# Reading the interface of a minibinder against an ABM domain protein

The target is an ABM domain-containing protein from Gammaproteobacteria, and the sequence here may be just one domain of it. The site covers part of a beta sheet, including a strand available for backbone pairing, along with a neighboring helix and nearby loops.

Target sequence: MIKVIIERMIADGMESTYDEAIKNTLSAMVAAHGYVSGATYKDAKDSNHRVIITNWQSLQAWTTWSKSDERERVIGSIRPILTQPEKFTILTA

Starting minibinder, 78 residues: MAELVREVREIVEFGQRLLPDSKEFELWINAPKDDQKPEEKMEAVVKALPDYRLLSFNVKPVSKERKLLILKFRRKPQ

Structure prediction before any mutation:
């Protein structure tokens, strides 16, 4: 069991576009092999900072999803909205 | 069911430490398509999170074998 924290910084004024686009990304991610659970947050201190906390059965499951053609397809609508690359923090325990 | 509750408590406690000022969040829980009692999972999660109020519960098909349980919560006032 591993945890992956996904952090995204959204361009000013693009919050509604992001909120709509993320539905497709989340739907694809939860269908990925080895996805267990997740929670989505808006940072109260910075409305452009979005955080997703996810649990996966293994690092291999996350790695397979993160490099998949399916992820690349659904993330394409989100990437132009971001002011910097996504940040992933992988936690094992 | 004990595993689900443990994972939910862990992810919510982690999120509260990471983002202590954020009062709302959504849980996205994967379940088998043929899960006949998704309400039992929802009730177990609600019971595991006494500091939060459930705002909504939705079930969404995501494939032939899987469905998604989406639970939105808000932290209770003091």
């Amino acid at each position: 069991m591993i945890k992956v924290i996904i952090e995204r910084m959204i361009a000013d004024g693009m919050e509604s576009t992001y909120d709509e686009a993320i539905k497709n990304t989340l739907s694809a991610m939860v269908a990925a092999h080895g996805y267990v659970s997740g929670a989505t947050y808006k940072d109260a201190k910075d409305s452009n900072h979005r955080v997703i906390i996810t649990n996966w059965q293994s690092l291999q499951a996350w790695t397979t999803w993160s490099k998949s053609d399916e992820r690349e397809r659904v993330i394409g609508s989100i990437r132009p909205i971001l002011t910097q690359p996504e940040k992933f923090t992988i936690l094992t325990a | 069911m004990a595993e689900l509750v443990r994972e939910v408590r862990e992810i919510v406690e982690f999120g509260q430490r990471l983002l202590p000022d954020s009062k709302e969040f959504e849980l996205w829980i994967n379940a088998p398509k043929d899960d006949q009692k998704p309400e039992e999972k929802m009730e177990a999660v609600v019971k595991a999170l006494p500091d939060y109020r459930l705002l909504s519960f939705n079930v969404k098909p995501v494939s032939k074998e899987r469905k998604l349980l989406i639970l939105k919560f808000r932290r209770k006032p003091q």

In the starting design, the binder's first helix lays Ile11 and Phe14 against the target's sheet around Ile53. Its first strand pairs with target Gly38 and Thr40, and Leu19, in the connecting loop, rests on target Tyr41, Asp43 and Val51. All structures and effects on binding described here are computed, not measured.

Each candidate is made from, and compared with, the best design so far, called the parent.

## 1. Isoleucine 11 to threonine

Changing isoleucine 11 to threonine is predicted to be harmless, with no real gain. The isoleucine sits against target Gly38, Ala39 and Ile53. Threonine keeps only Ile53 of these but hydrogen bonds to target Asn55, while binder Trp28 loses touch with target Val30. The new polar contact may offset the lost packing. The parent is unchanged.

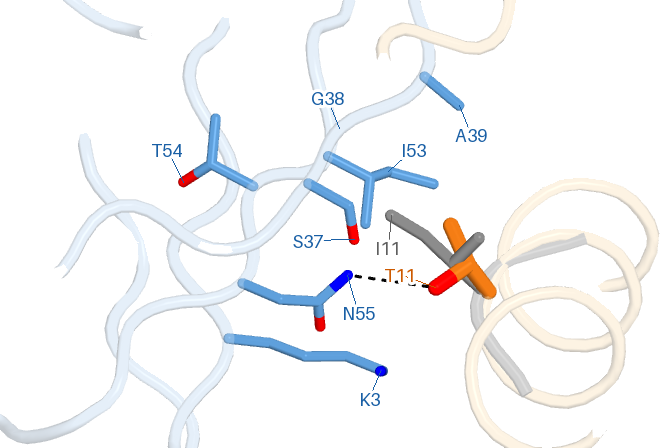
Isoleucine 11 (gray) to threonine (orange), with target residues including Ala39, Ile53 and Asn55 in blue. Only one of the repeated predictions is pictured each time, with dashes for its possible hydrogen bonds; a bond that most other predictions lack is treated as absent in the text.

## 2. Isoleucine 11 to tyrosine, glutamate 26 to methionine

Together, isoleucine 11 to tyrosine and glutamate 26 to methionine are strongly disfavored by the calculation. The binder cannot be placed reliably, so the new contacts are unknown. Binder Glu26 meets target Thr40 through its backbone, which methionine could also do. That makes a bulky tyrosine against the sheet the likelier culprit, though the pair leaves this unresolved. Neither edit is kept.

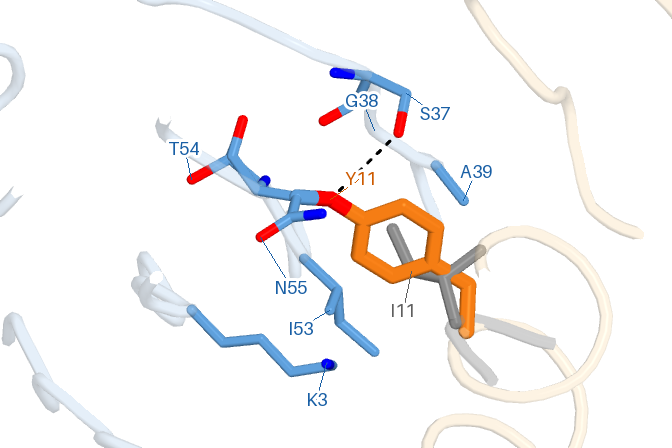
Isoleucine 11 to tyrosine, shown with target Gly38, Ala39 and Ile53.

## 3. Glutamate 7 to leucine, isoleucine 11 to leucine

With glutamate 7 to leucine and isoleucine 11 to leucine, the candidate is predicted to bind more tightly. On the binder's helix, Leu7 stays on target Met1 and trades a hydrogen bond to Asn55 for packing against Val36. Leu11 keeps the isoleucine's partners and adds target Ser37. Binder Trp28 also exchanges target Val30 for Lys23.

Broader nonpolar coverage of the sheet is a plausible reason, but neither edit can be credited alone. This candidate becomes the parent.

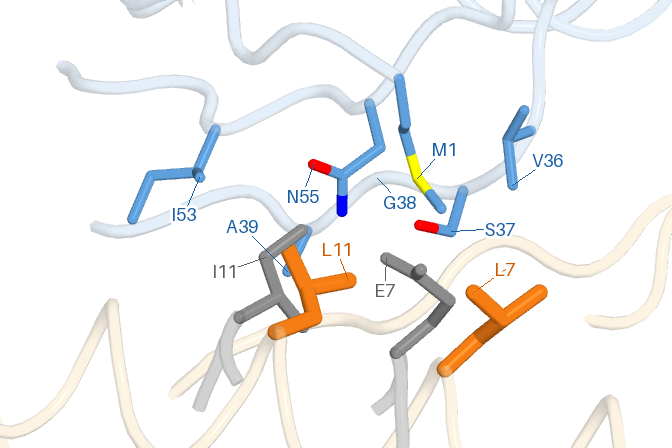
Glutamate 7 to leucine and isoleucine 11 to leucine, with target Met1, Val36, Ser37 and Ile53.

## 4. Tryptophan 28 to aspartate

Tryptophan 28 to aspartate is predicted to be very harmful. In the parent, the ring reaches from the binder's first strand to Lys23 and Leu26 on the target's helix. Aspartate finds no lasting partner, and the binder docks differently. The large ring probably anchors this side of the interface in a way a short, charged group cannot. Trp28 stays.

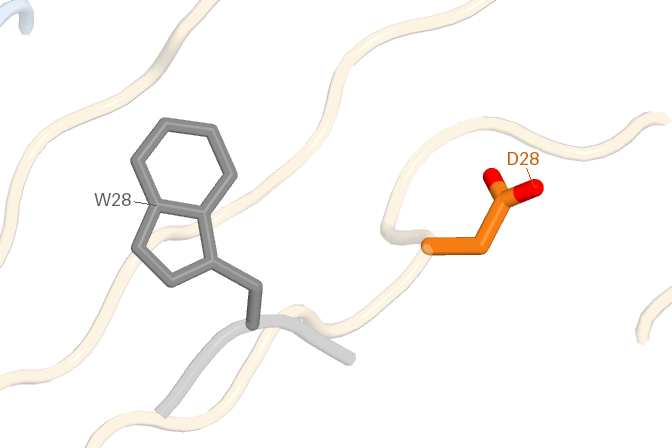
Tryptophan 28 to aspartate, with the old binder laid onto the new pose and no target residue near enough to draw.

## 5. Glutamate 26 to aspartate

The calculation is essentially indifferent to changing glutamate 26 to aspartate. Both residues make the same main-chain hydrogen bond with target Thr40. Strand pairing uses backbone atoms, which likely explains why a shorter side chain is tolerated. The parent keeps glutamate.

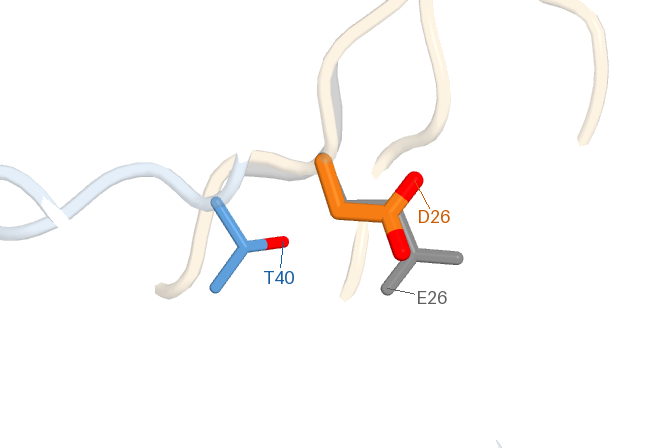
Glutamate 26 to aspartate, beside target Thr40.

## 6. Phenylalanine 14 to isoleucine

Phenylalanine 14 to isoleucine is favored by the calculation. The ring touches target Lys3, Ile5, Ile53 and Leu91, whereas isoleucine reaches only Lys3 and Ile53.

Its neighbors on the helix adjust. Binder Leu7 moves from target Val36 to Asn55, and binder Leu11 picks up target Thr54. Binder Glu10 gains packing against target Lys3 but loses a hydrogen bond to Asn55, and binder Leu18 leaves target Ile53. A smaller residue may let the whole helix seat better, even while touching less itself. Ile14 is carried forward.

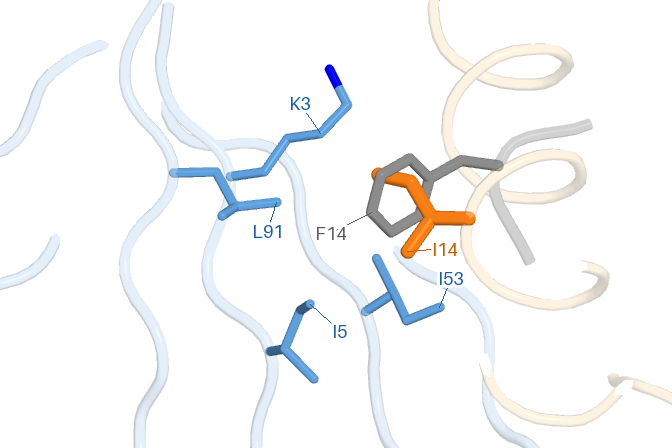
Phenylalanine 14 to isoleucine, with target Lys3, Ile5, Ile53 and Leu91.

## 7. Leucine 19 to arginine, arginine 66 to isoleucine

A candidate carrying leucine 19 to arginine and arginine 66 to isoleucine is predicted to bind far more weakly. Arg19 retains the leucine's partners and adds a salt bridge to target Asp43 and a hydrogen bond to the backbone of His49. However, binder Asp21 loses its salt bridge with target Lys45 and ends up near the like-charged Asp43, while binder Ser22 lets go of target Ala44.

On the binder's third strand, Ile66 loses the arginine's glancing contact with the target's helix. The disturbed loop may outweigh the new salt bridge, although either edit could contribute. Both are dropped.

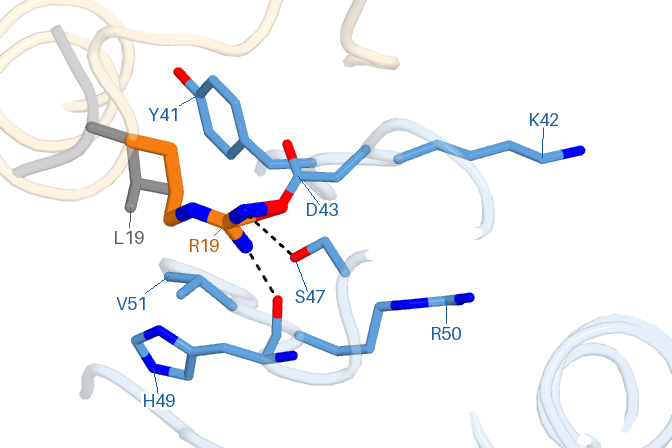
Leucine 19 to arginine, with target Tyr41, Asp43, His49 and Val51.

## 8. Leucine 19 to lysine, leucine 68 to aspartate

The calculation disfavors leucine 19 to lysine combined with leucine 68 to aspartate. Lys19 forms salt bridges with target Asp43 and Asp46 and hydrogen bonds to His49, yet the binder's loop again loses its links to target Lys45 and Ala44. Asp68 still meets target Val30, now putting a charge against a nonpolar side chain. Either effect could account for the decline, and the parent stands.

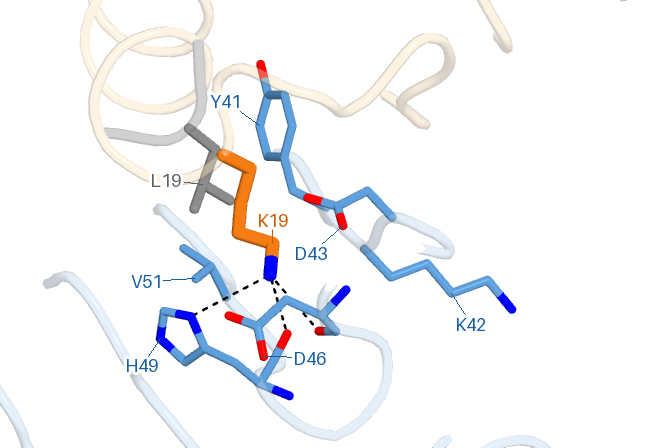
Leucine 19 to lysine, with target Tyr41, Asp43, Asp46 and His49.

## 9. Isoleucine 14 to valine, leucine 19 to glutamate

Pairing isoleucine 14 to valine with leucine 19 to glutamate is predicted to do considerable harm. Val14 still touches target Lys3 and Ile53, but its helix neighbors lose the packing gained in candidate 6. Glu19 hydrogen bonds to target His49, but leaves Tyr41 and brings its negative charge close to Asp43. Repulsion and a looser helix are both reasonable explanations. Neither edit goes forward.

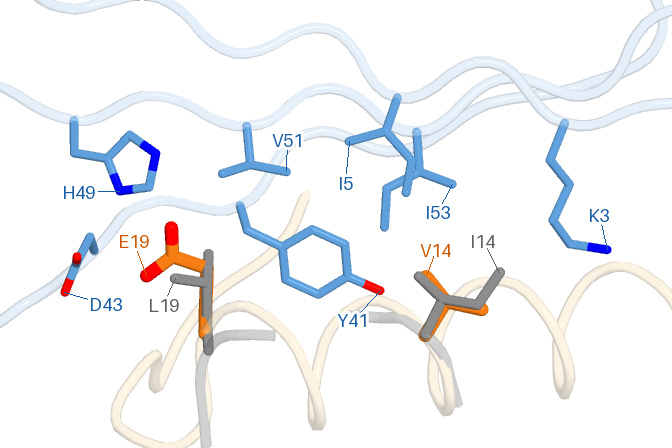
Isoleucine 14 to valine and leucine 19 to glutamate, with target Lys3, Asp43, His49 and Ile53.

## 10. Leucine 27 to histidine, arginine 66 to methionine

Weaker binding is predicted for leucine 27 to histidine with arginine 66 to methionine. In the parent, Leu27 only grazes target Gly38 and Ala39, while histidine hydrogen bonds to the Gly38 backbone. Met66, like the arginine, just brushes the target's helix. Binder Leu11 meanwhile loses target Ser37 and Thr54, so accommodating the histidine may cost packing nearby, though its effect is not isolated. The parent is retained.

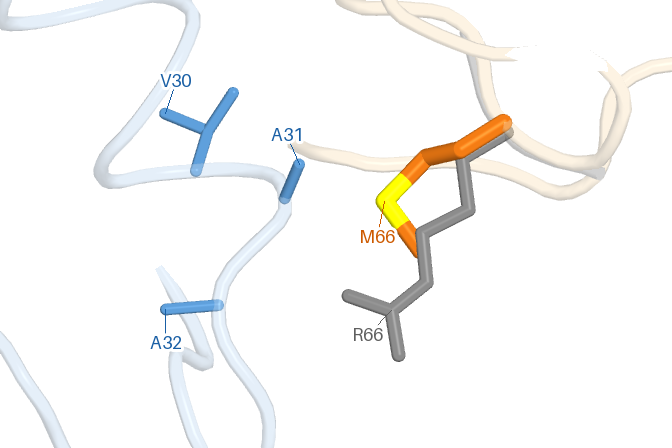
Arginine 66 to methionine, with target Val30, Ala31 and Ala32.

## 11. Leucine 68 to alanine

Leucine 68 to alanine is predicted to be helpful. This third-strand position touches target Val30 before and after, and the gains appear elsewhere. Binder Asn30 now also packs against Val30, and the backbones of binder Leu7 and Glu26 gain hydrogen bonds to target Asn55 and Thr40, respectively.

Trimming the side chain may let the surfaces settle together, without the charge that aspartate brings in candidate 8. This is the new parent.

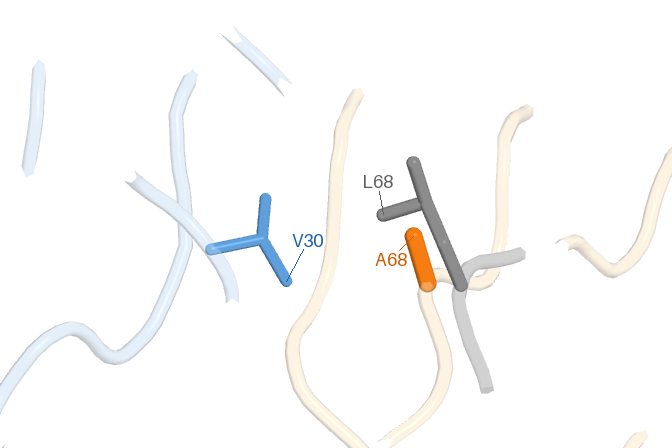
Leucine 68 to alanine, beside target Val30.

## 12. Leucine 18 to phenylalanine

Predicted binding is about the same after changing leucine 18 to phenylalanine. At the end of the binder's helix, leucine rests on target Ile5, while the ring reaches the target's Glu7 and Val51 instead. This looks like an even exchange of packing, and Leu18 remains.

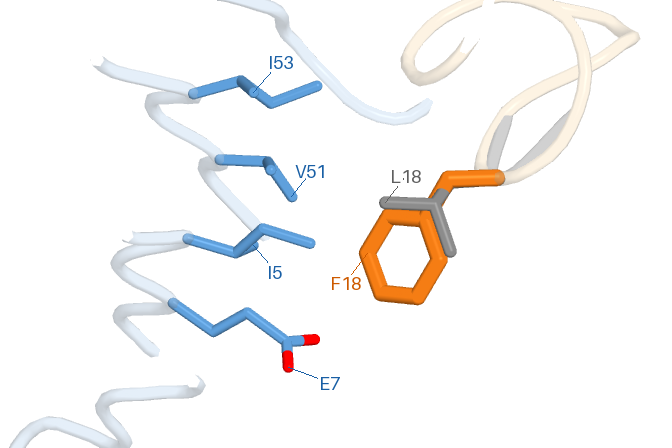
Leucine 18 to phenylalanine, with target Ile5, Glu7 and Val51.

## 13. Leucine 7 to valine, isoleucine 14 to proline

Leucine 7 to valine plus isoleucine 14 to proline is heavily disfavored by the calculation. Val7 only skims target Met1 and Asn55, and Pro14 loses the hold on target Lys3 and Ile53. Binder Glu10 and Leu11 shed packing too. Proline lacks the backbone NH that a helix needs and may distort this one, while valine's shorter reach could add to the loss. The parent stays as it is.

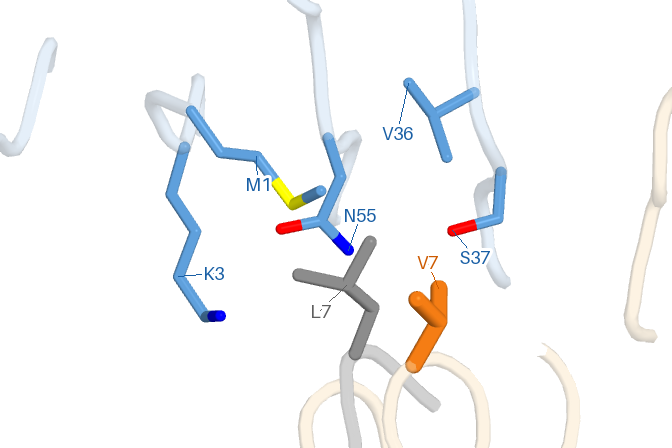
Leucine 7 to valine, with target Met1, Val36, Ser37 and Asn55.

## 14. Phenylalanine 25 to valine

Phenylalanine 25 to valine comes out neutral in the calculation. Valine keeps the contact with target Tyr41 and adds Ala39, against which binder Leu27 now packs as well. An aromatic ring seems unnecessary at this strand position, but with no clear advantage the edit is not kept.

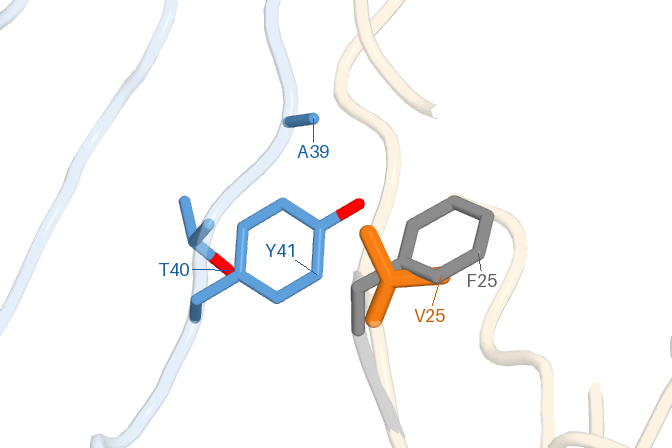
Phenylalanine 25 to valine, with target Ala39, Thr40 and Tyr41.

## 15. Leucine 11 to histidine, phenylalanine 25 to leucine

With leucine 11 to histidine and phenylalanine 25 to leucine, the design is predicted to bind more weakly. His11 keeps most of the leucine's packing and hydrogen bonds to target Ser37, Asn55 and the Ile53 backbone. However, binder Leu7 loses target Asn55, and binder Ser22 loses target Ala44.

Leu25 has the same partners as the tolerated valine, so suspicion falls on the histidine. Its polar ring may be harder to accommodate than the small threonine of candidate 1. Both edits are set aside.

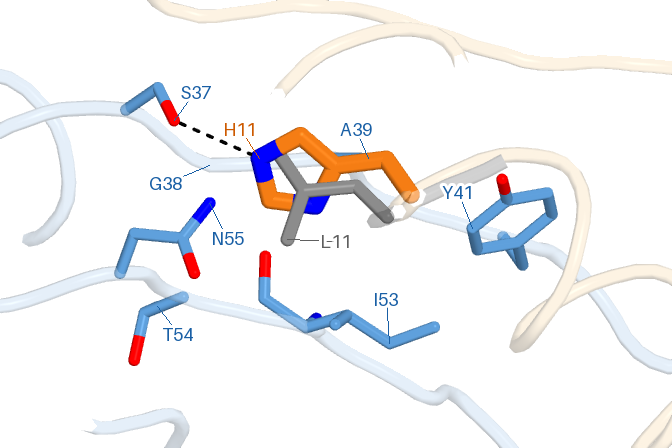
Leucine 11 to histidine, with target Ser37, Tyr41, Ile53 and Asn55.

## 16. Glycine 15 to tyrosine, leucine 19 to proline

Glycine 15 to tyrosine with leucine 19 to proline is predicted to weaken binding greatly. Tyr15 leans on target Tyr41, which glycine hardly reaches, but Pro19 gives up target Tyr41, Asp43 and Val51. Binder Leu11, Leu18 and Asp21 also lose target Ala39, Ile5 and the Lys45 salt bridge, respectively. Extra bulk on the helix, a constrained loop or both may be responsible. Neither edit is kept.

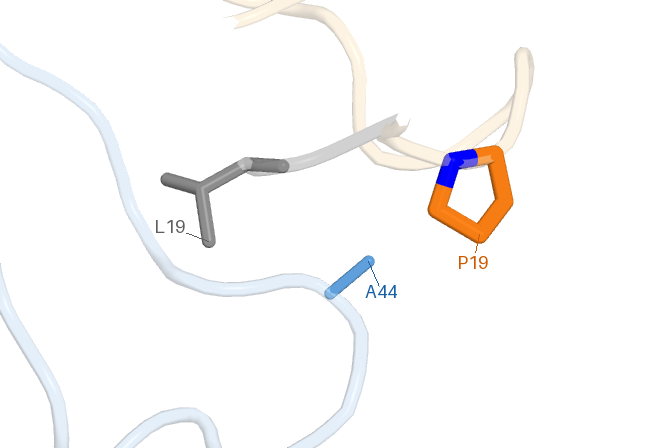
Leucine 19 to proline, with the old binder laid onto the new pose and target Ala44 drawn.

## What this target wants from a binder

The best design overall is candidate 11, which the calculation strongly favors over the start. It carries glutamate 7 to leucine, isoleucine 11 to leucine, phenylalanine 14 to isoleucine and leucine 68 to alanine, and its interface is predicted with confidence.

Final sequence: MAELVRLVRELVEIGQRLLPDSKEFELWINAPKDDQKPEEKMEAVVKALPDYRLLSFNVKPVSKERKALILKFRRKPQ

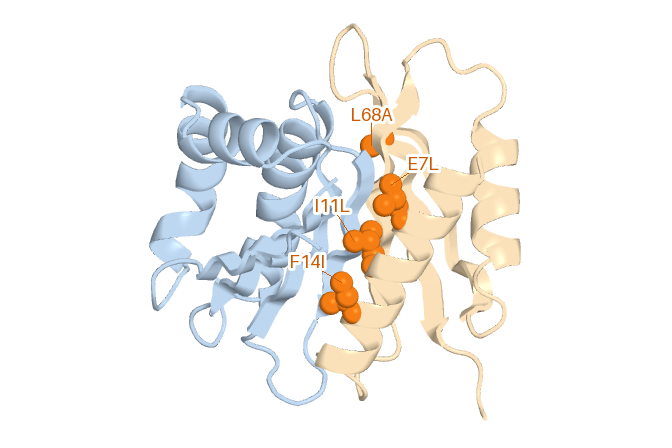
The final complex, with the target pale blue, the binder pale orange and the side chains that differ from the start as orange spheres.

The predictions favor medium-sized aliphatic residues on the binder's helix: Leu7, Leu11 and Ile14, covering the target around Met1, Lys3 and Ile53. Against the target's helix, they favor the large ring of Trp28 and a small, nonpolar Ala68. Binder positions 26, 28 and 30 supply backbone pairing to target Thr40, Gly38 and Val36. There is some latitude at binder positions 18, 25 and 26.

In the binder's loop, the predictions favor keeping Leu19, with Asp21 and Ser22 engaging target Lys45 and Ala44. Every charged or proline replacement of Leu19 is disfavored, though always alongside another edit. With the same caveat, they argue against rings at position 11, proline at 14 and a negative charge at 68. An added salt bridge or hydrogen bond does not ensure a better prediction, so check what the neighboring residues give up for it.